A largely nonpolar, helical protein surface poses a problem of fit: a binder must cover its exposed hydrocarbon while accommodating the charged groups scattered alongside. The target here, an HTH merR-type domain-containing protein, presents such a surface, and the binder is a 63-residue miniprotein that lays two helices against it. Nothing is measured in the laboratory; the structures and the effects of substitutions are all computed predictions.

Target sequence: MSLSEIKQLVSVAFQAGRMDAQFEMGLRSDRIRRKDAECYLASKGFEKQMIDKWVKNRLMKEYVGDSKNSPRYYSLKEINELVVSCQIKKMII

Starting binder sequence: QINERERRFIYYQIYYFYYYFLKIVFEVYKILKKKGKGGEIKRIIIELFAFFFEKKEEILKQQ

Computed backbone of the complex, before any changes:
Amino acid sequence: MSLSEIKQLVSVAFQAGRMDAQFEMGLRSDRIRRKDAECYLASKGFEKQMIDKWVKNRLMKEYVGDSKNSPRYYSLKEINELVVSCQIKKMII
Amino acid sequence: QINERERRFIYYQIYYFYYYFLKIVFEVYKILKKKGKGGEIKRIIIELFAFFFEKKEEILKQQ
């Protein structure tokens, strides 16, 4: 592992931690709609289908409101933990 | 209070920064051990902690 890769991993931890601090302070919503989750994952280089794979493998939850045709929500916190895990594996060769 | 709100934000930044950092340390350890690169683990973990504390100090100084 290069020095640059080590610095990048620390930066990944910092950025994820800053986002969670924003959730804790109420500056950012944790629950997002499917399209927003897909857009966020695309910005991180992940395919849209990753949400379905992660839910199917019980790595993250799909949150459903009342059973009256309610929309589905996803946790940005849970998504970030999975993104961080995948980014670590990608950087280590 | 503005000062208290800023202090709480810095506290949560450091708390969650450390939370994700420890997850990284654990995953790096696991993958290096699985790939038989155990000889590099100590050096890489030491460097990870060095950069973590450097970044932590930067967060504290922005106050």

Each design is made from, and compared with, the best design so far, initially the starting binder.

The first design is Ile31→Leu/Phe51→Val. Ile31, on the binder's first helix, rests against target Lys89 and Ile92, while Phe51, on the second, covers target Leu3, Ile6, Lys7 and Val10. The pair is predicted to be neutral and is not kept. Leu31 has the same partners as isoleucine, and Val51 gives up only Leu3, so most of the nonpolar contact appears to survive.

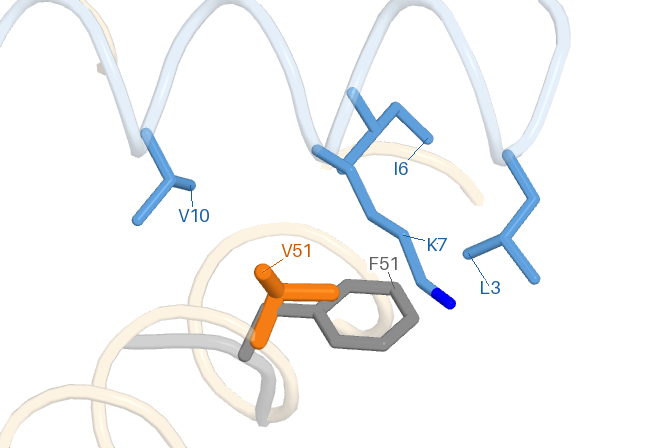
Phe51→Val beside target Leu3, Ile6, Lys7 and Val10, with the old side chain gray, the new one orange and target residues blue. Only one of the repeated predictions is pictured each time, with dashes for its possible hydrogen bonds; some don't hold up in repeat predictions, and the text doesn't count them.

Leu48→Glu/Phe51→Glu places two carboxylates on the second helix, where Leu48 touches target Ile6 and Phe51 covers the adjoining patch. Predicted affinity decreases sharply, and the design is discarded. Glu48 meets target Leu3 instead, Glu51 finds no stable partner, and binder Ile44 and Glu47 lose contact with target Met1 and Ile6, respectively. The likely cause is the cost of stripping water from charges against a nonpolar surface, although the two substitutions cannot be judged separately.

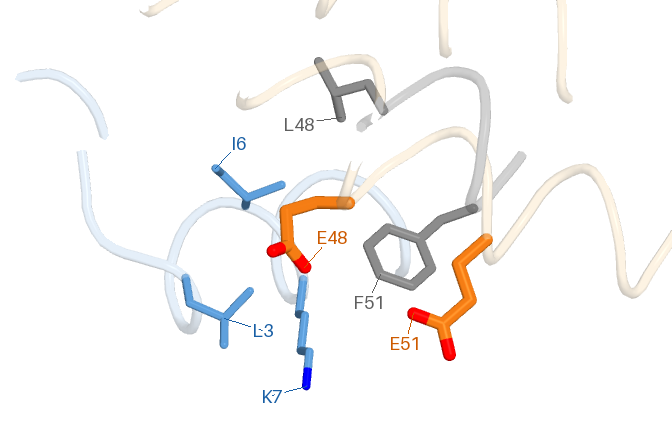
Leu48→Glu/Phe51→Glu near target Leu3, Ile6 and Lys7, with the old binder superimposed on the new pose.

Ile24→Val removes one carbon from a first-helix side chain that sits among target Leu9, Ala13 and Ile88. The substitution is predicted to be neutral, and Ile24 stays. Valine no longer reaches Ala13 but retains the two larger partners, which apparently suffice.

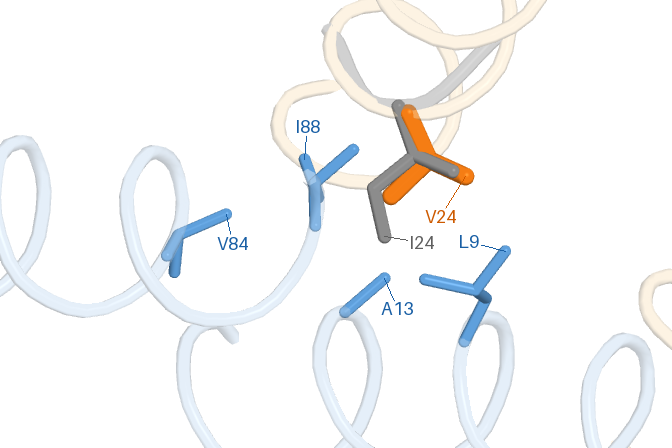
Ile24→Val among target Leu9, Ala13, Val84 and Ile88.

Phe51→Met exchanges the ring over target Leu3, Ile6, Lys7 and Val10 for a flexible chain. Predicted affinity is essentially unchanged, so phenylalanine remains. Methionine contacts all but Val10, suggesting that this patch does not require an aromatic partner.

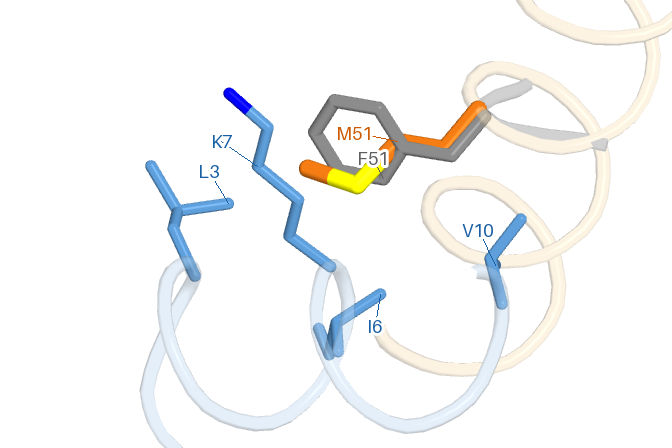
Phe51→Met with target Leu3, Ile6, Lys7 and Val10.

In Tyr12→Leu, the original first-helix residue lies against target Ala21, Glu24 and Met25. The predicted effect is neutral, and the substitution is set aside. Leucine reaches all three, so nonpolar bulk seems to be what this position supplies. A new salt bridge between binder Arg8 and target Glu24 brings no evident net gain.

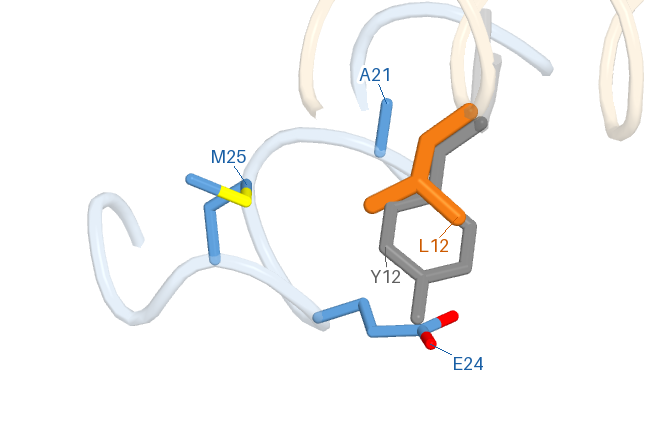
Tyr12→Leu against target Ala21, Glu24 and Met25.

Val28→Arg/Lys37→Val alters both helices near the target's C-terminus, where Val28 contacts target Ile92 and Lys37 grazes target Ile93. This pair is predicted to be neutral and is not adopted. Arg28 keeps Ile92 and adds target Met1, while Val37 makes no lasting contact. Arginine's hydrocarbon stem can probably stand in for valine, though opposing effects at the two positions could also cancel.

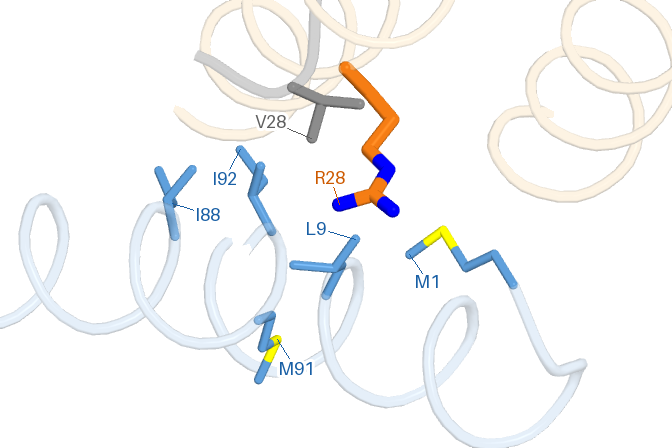
Val28→Arg near target Met1, Leu9, Ile88, Met91 and Ile92.

Tyr16→Ile replaces a first-helix ring that lies over target Gly17, Asp20, Ala21 and Glu24 and forms a hydrogen bond to Glu24. The substitution is predicted to be deleterious, and tyrosine is retained. Isoleucine touches the first three residues but loses Glu24 altogether, and binder Arg8 parts from target Met25. Glycine and alanine leave a shallow surface that suits a flat ring, and a shorter, branched side chain without a hydroxyl probably cannot both cover it and engage the acid beyond.

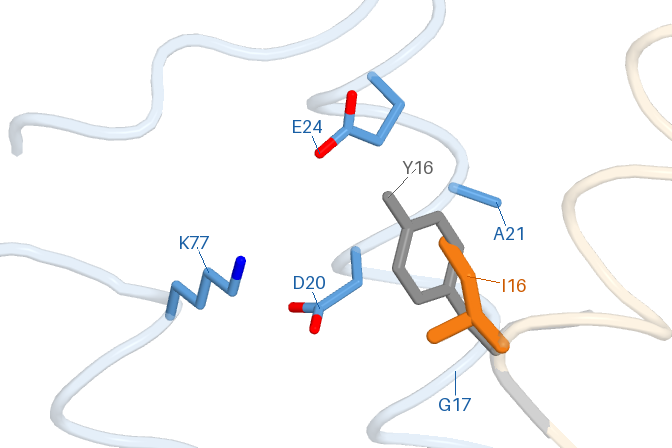
Tyr16→Ile with target Gly17, Asp20, Ala21, Glu24 and Lys77.

Lys37→Arg preserves the positive charge of a second-helix residue that only brushes target Ile93. Predicted affinity increases, and this becomes the best design so far. Arginine comes within marginal reach of target Met1, Ile92 and Ile93, and binder Phe9 gains contact with target Leu27. The broad guanidinium group may suit the end of the target chain better than lysine's amine, but such light contacts do not fully explain the result.

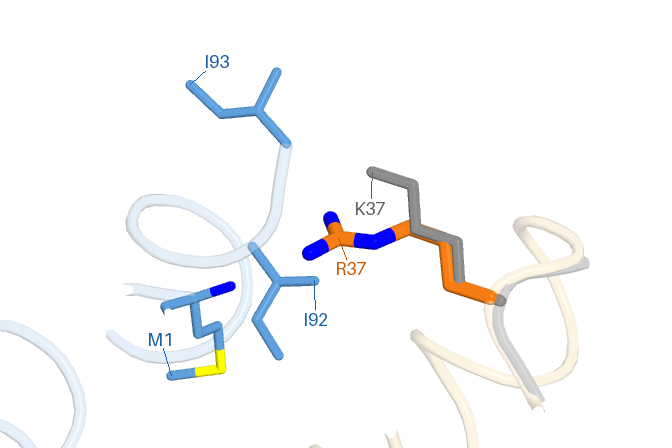
Lys37→Arg near target Met1, Ile92 and Ile93.

With Arg37 in place, Ile31→Leu is made alone, at the position touching target Lys89 and Ile92. It is predicted to be beneficial and is carried forward. Leucine keeps both partners and adds target Ile88, although binder Lys35 loses a hydrogen bond to the backbone of target Ile92. Moving the branch one carbon outward plausibly improves the fit, and leucine also favors helix formation. In the neutral first design, which had Val51 and Lys37, Leu31 does not reach Ile88, so the benefit may depend on context.

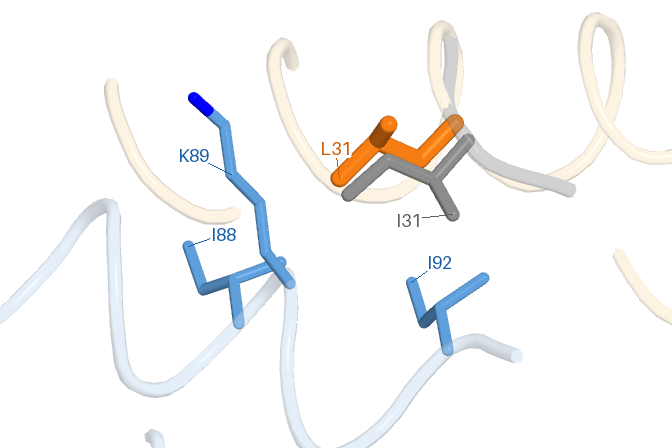
Ile31→Leu against target Ile88, Lys89 and Ile92.

Tyr12→Leu now returns in the binder carrying Leu31 and Arg37, where the tyrosine still meets target Ala21, Glu24 and Met25. Predicted affinity holds steady, and Tyr12 stays. Leucine again preserves these contacts, and the salt bridge from binder Arg8 to target Glu24 reappears. Agreement in two backgrounds strengthens the inference that the hydroxyl is dispensable here.

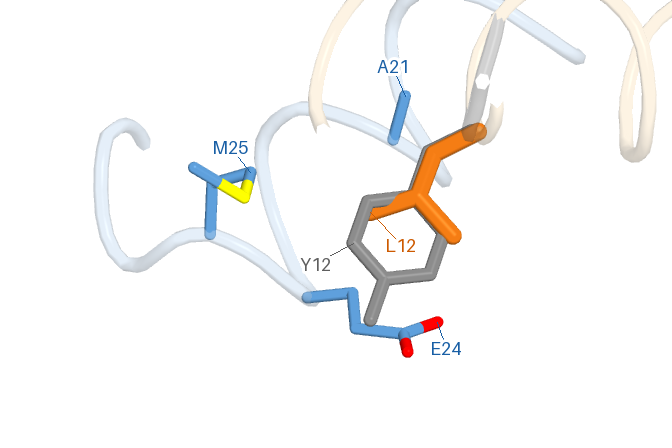
Tyr12→Leu beside target Ala21, Glu24 and Met25.

Gln13→Thr/Lys55→Leu changes two residues around target Phe14. Gln13, on the first helix, skims Phe14 and target Arg18 and Ala21; Lys55, on the second, leans on Phe14. The combination is predicted to be neutral and is dropped. Thr13 settles against Phe14 and Arg18, while Leu55 shifts to target Val10, so contact seems to be redistributed without being improved.

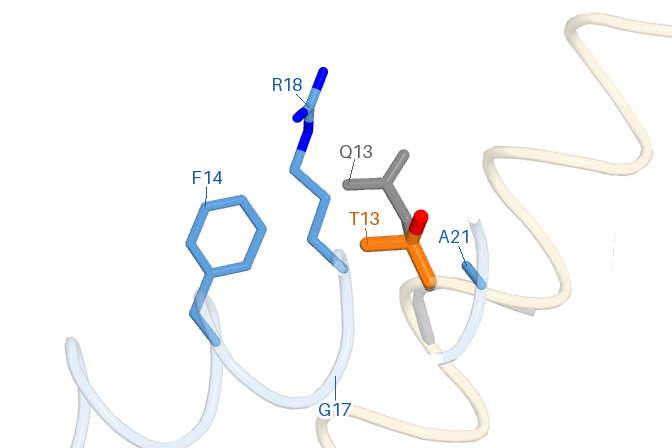
Gln13→Thr with target Phe14, Gly17, Arg18 and Ala21.

Phe51→Tyr adds a hydroxyl to the ring that spans target Leu3, Ile6, Lys7 and Val10. The prediction is neutral, leaving Phe51 in place. Tyrosine loses Ile6 but holds the other three, presumably because the ring still provides cover while the hydroxyl can remain in water.

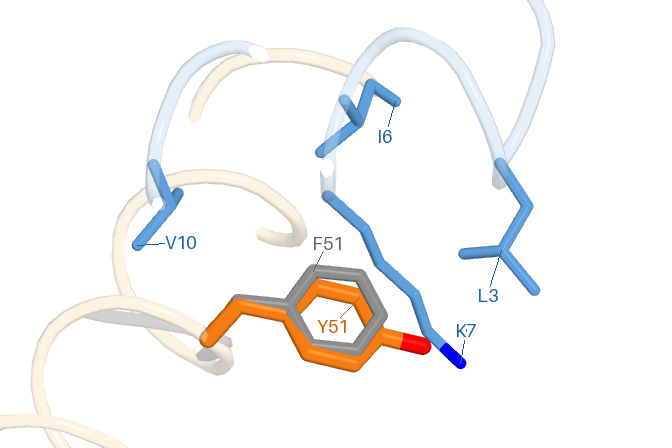
Phe51→Tyr over target Leu3, Ile6, Lys7 and Val10.

Phe51→Leu puts a branched aliphatic side chain over the same four target residues. Predicted affinity changes little, and leucine is not adopted. It touches Ile6, Lys7 and Val10 but not Leu3. Each of these uncharged replacements covers a subset of the patch, which suggests that no single contact is essential.

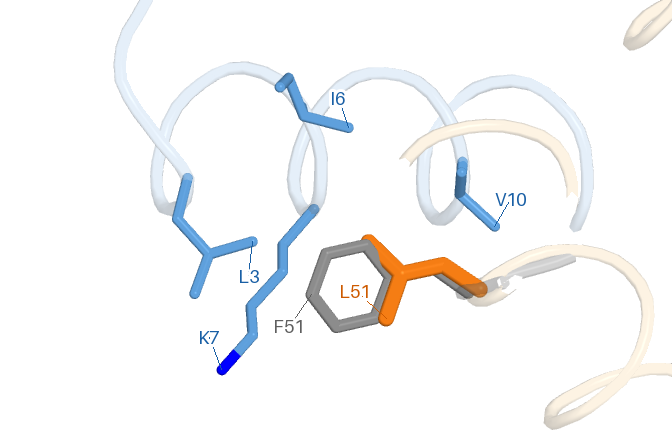
Phe51→Leu next to target Leu3, Ile6, Lys7 and Val10.

Leu31→Tyr introduces a ring where leucine meets target Ile88, Lys89 and Ile92. The substitution is predicted to be strongly deleterious, and Leu31 is retained. Tyrosine contacts target Ile92 and Ile93, abandoning Ile88 and Lys89. Binder Leu32 also loses target Ile92, and binder Ile24 loses target Val84. The ring is probably too long and rigid for the space, so that it points elsewhere and disturbs its neighbors.

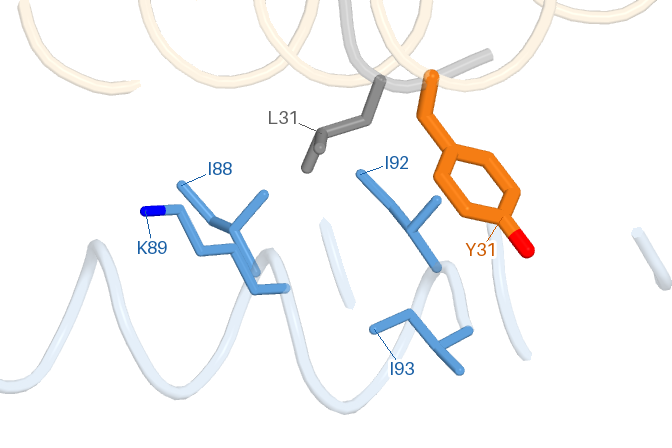
Leu31→Tyr near target Ile88, Lys89, Ile92 and Ile93.

Leu31→Met/Glu47→Arg replaces the same leucine, with its three partners, and reverses the charge of a second-helix residue lying against target Leu3 and Ile6. Predicted affinity decreases, and neither substitution is kept. Met31 loses Ile88, Arg47 loses Leu3, and binder Arg43 gives up a hydrogen bond to the backbone of target Met1. The loss of Ile88 fits the pattern at position 31, but placing an arginine near target Lys7 and binder Arg43 could also be responsible.

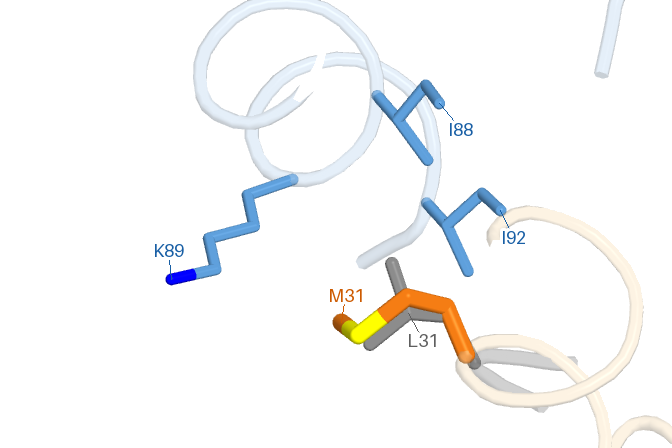
Leu31→Met beside target Ile88, Lys89 and Ile92.

Val28→Ile/Leu48→Val enlarges the residue touching target Ile92 and shrinks the one touching target Ile6. The design is predicted to be neutral and is set aside. Both contacts persist, and Ile28 also reaches target Met1. Modest changes in size appear acceptable when these positions stay nonpolar.

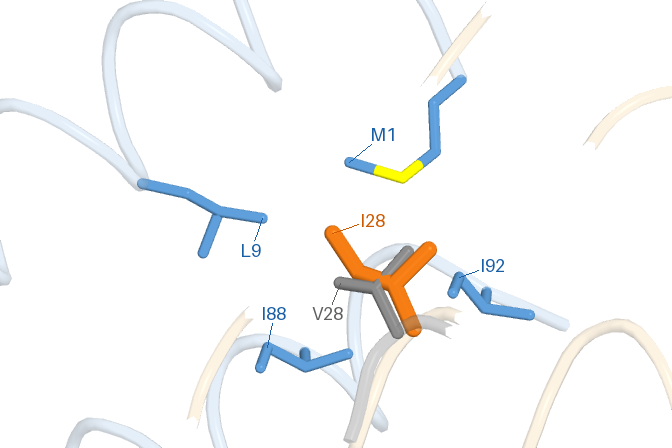
Val28→Ile among target Met1, Leu9, Ile88 and Ile92.

Phe51→Val is next made alone, removing the ring from target Leu3, Ile6, Lys7 and Val10. Its predicted effect is neutral, so Phe51 stays. Valine touches only Lys7 and Val10, and binder Ile44 loses target Ile6. That so much contact can be spared suggests that the second helix does not depend on a large side chain here.

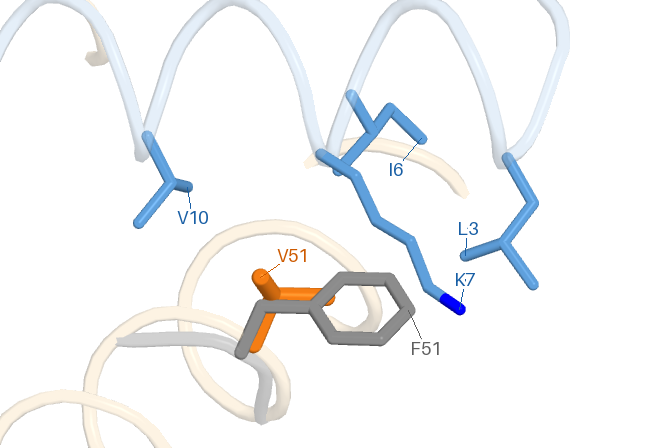
Phe51→Val with target Leu3, Ile6, Lys7 and Val10.

Arg5→Val removes a charge near the start of the first helix, where arginine rests on target Met25. Predicted affinity is about the same, and Arg5 remains. Valine scarcely reaches the methionine, implying that this peripheral contact contributes little.

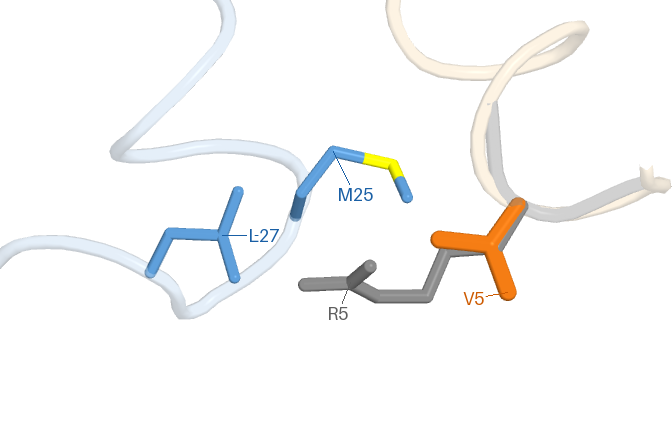
Arg5→Val near target Met25 and Leu27.

Tyr20→Asn/Lys55→Met alters one residue on each helix. Tyr20 lies against target Ala13, Ala16, Gly17, Asp20 and Glu81 and forms a hydrogen bond to Asp20, while Lys55 rests on target Phe14. The pair is predicted to be beneficial, and both substitutions are kept. Asn20 retains the two alanines and the hydrogen bond, and Met55 stays on Phe14, although binder Arg43 loses its hydrogen bond to target Met1. Asparagine may satisfy the acid with less crowding, and methionine offers the ring an uncharged partner. Neither is tested alone, and Leu55 appeared in a neutral pair, so the gain cannot be assigned to either position.

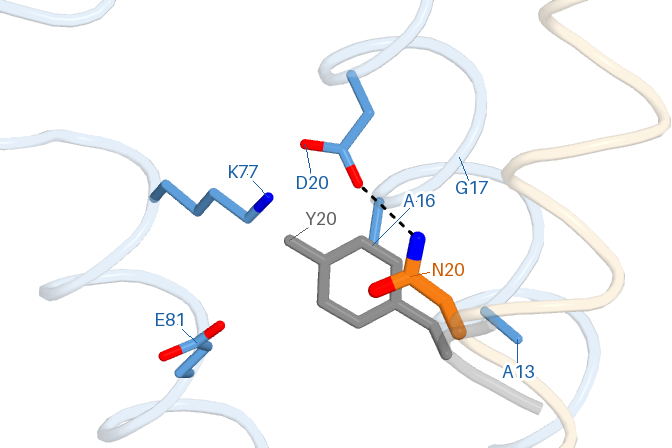
Tyr20→Asn with target Ala13, Ala16, Gly17, Asp20, Lys77 and Glu81.

This design, Tyr20→Asn/Ile31→Leu/Lys37→Arg/Lys55→Met relative to the start, is the best overall. Its predicted affinity is far higher than that of the starting binder, and its interface is modelled with confidence. In that model, binder Arg37 forms a hydrogen bond to the backbone of target Ile93, binder Lys23 a salt bridge with target Glu81, and binder Glu27 a hydrogen bond to target Ser85.

Final binder sequence: QINERERRFIYYQIYYFYYNFLKIVFEVYKLLKKKGRGGEIKRIIIELFAFFFEMKEEILKQQ

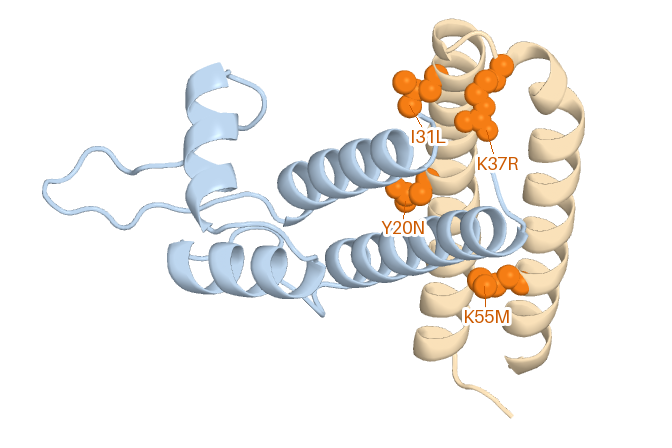
The final complex, with the target pale blue, the binder pale orange and side chains that differ from the start as orange spheres.

For this target, the predictions favor broad nonpolar coverage with hydrogen bond donors placed beside the acids. On the binder's first helix, they favor leucine at 31 against target Ile88, Lys89 and Ile92, and tyrosine at 16 reaching across target Gly17 and Ala21 to Glu24. Position 24 takes isoleucine or valine against target Leu9 and Ile88. Binder Phe9 and Phe17 also line the interface, but their importance is untested.

On the second helix, the predictions favor arginine at 37 near the target's C-terminus, and uncharged, largely nonpolar residues at 48 and 51 over target Ile6 and Val10, with considerable freedom in size. Asn20 beside target Asp20 and Met55 on target Phe14 are favored as a pair, while binder positions 5, 12 and 28 tolerate the alternatives tried. The substitutions predicted to be worth avoiding are tyrosine at 31, glutamates together at 48 and 51, isoleucine at 16, and methionine at 31 combined with arginine at 47.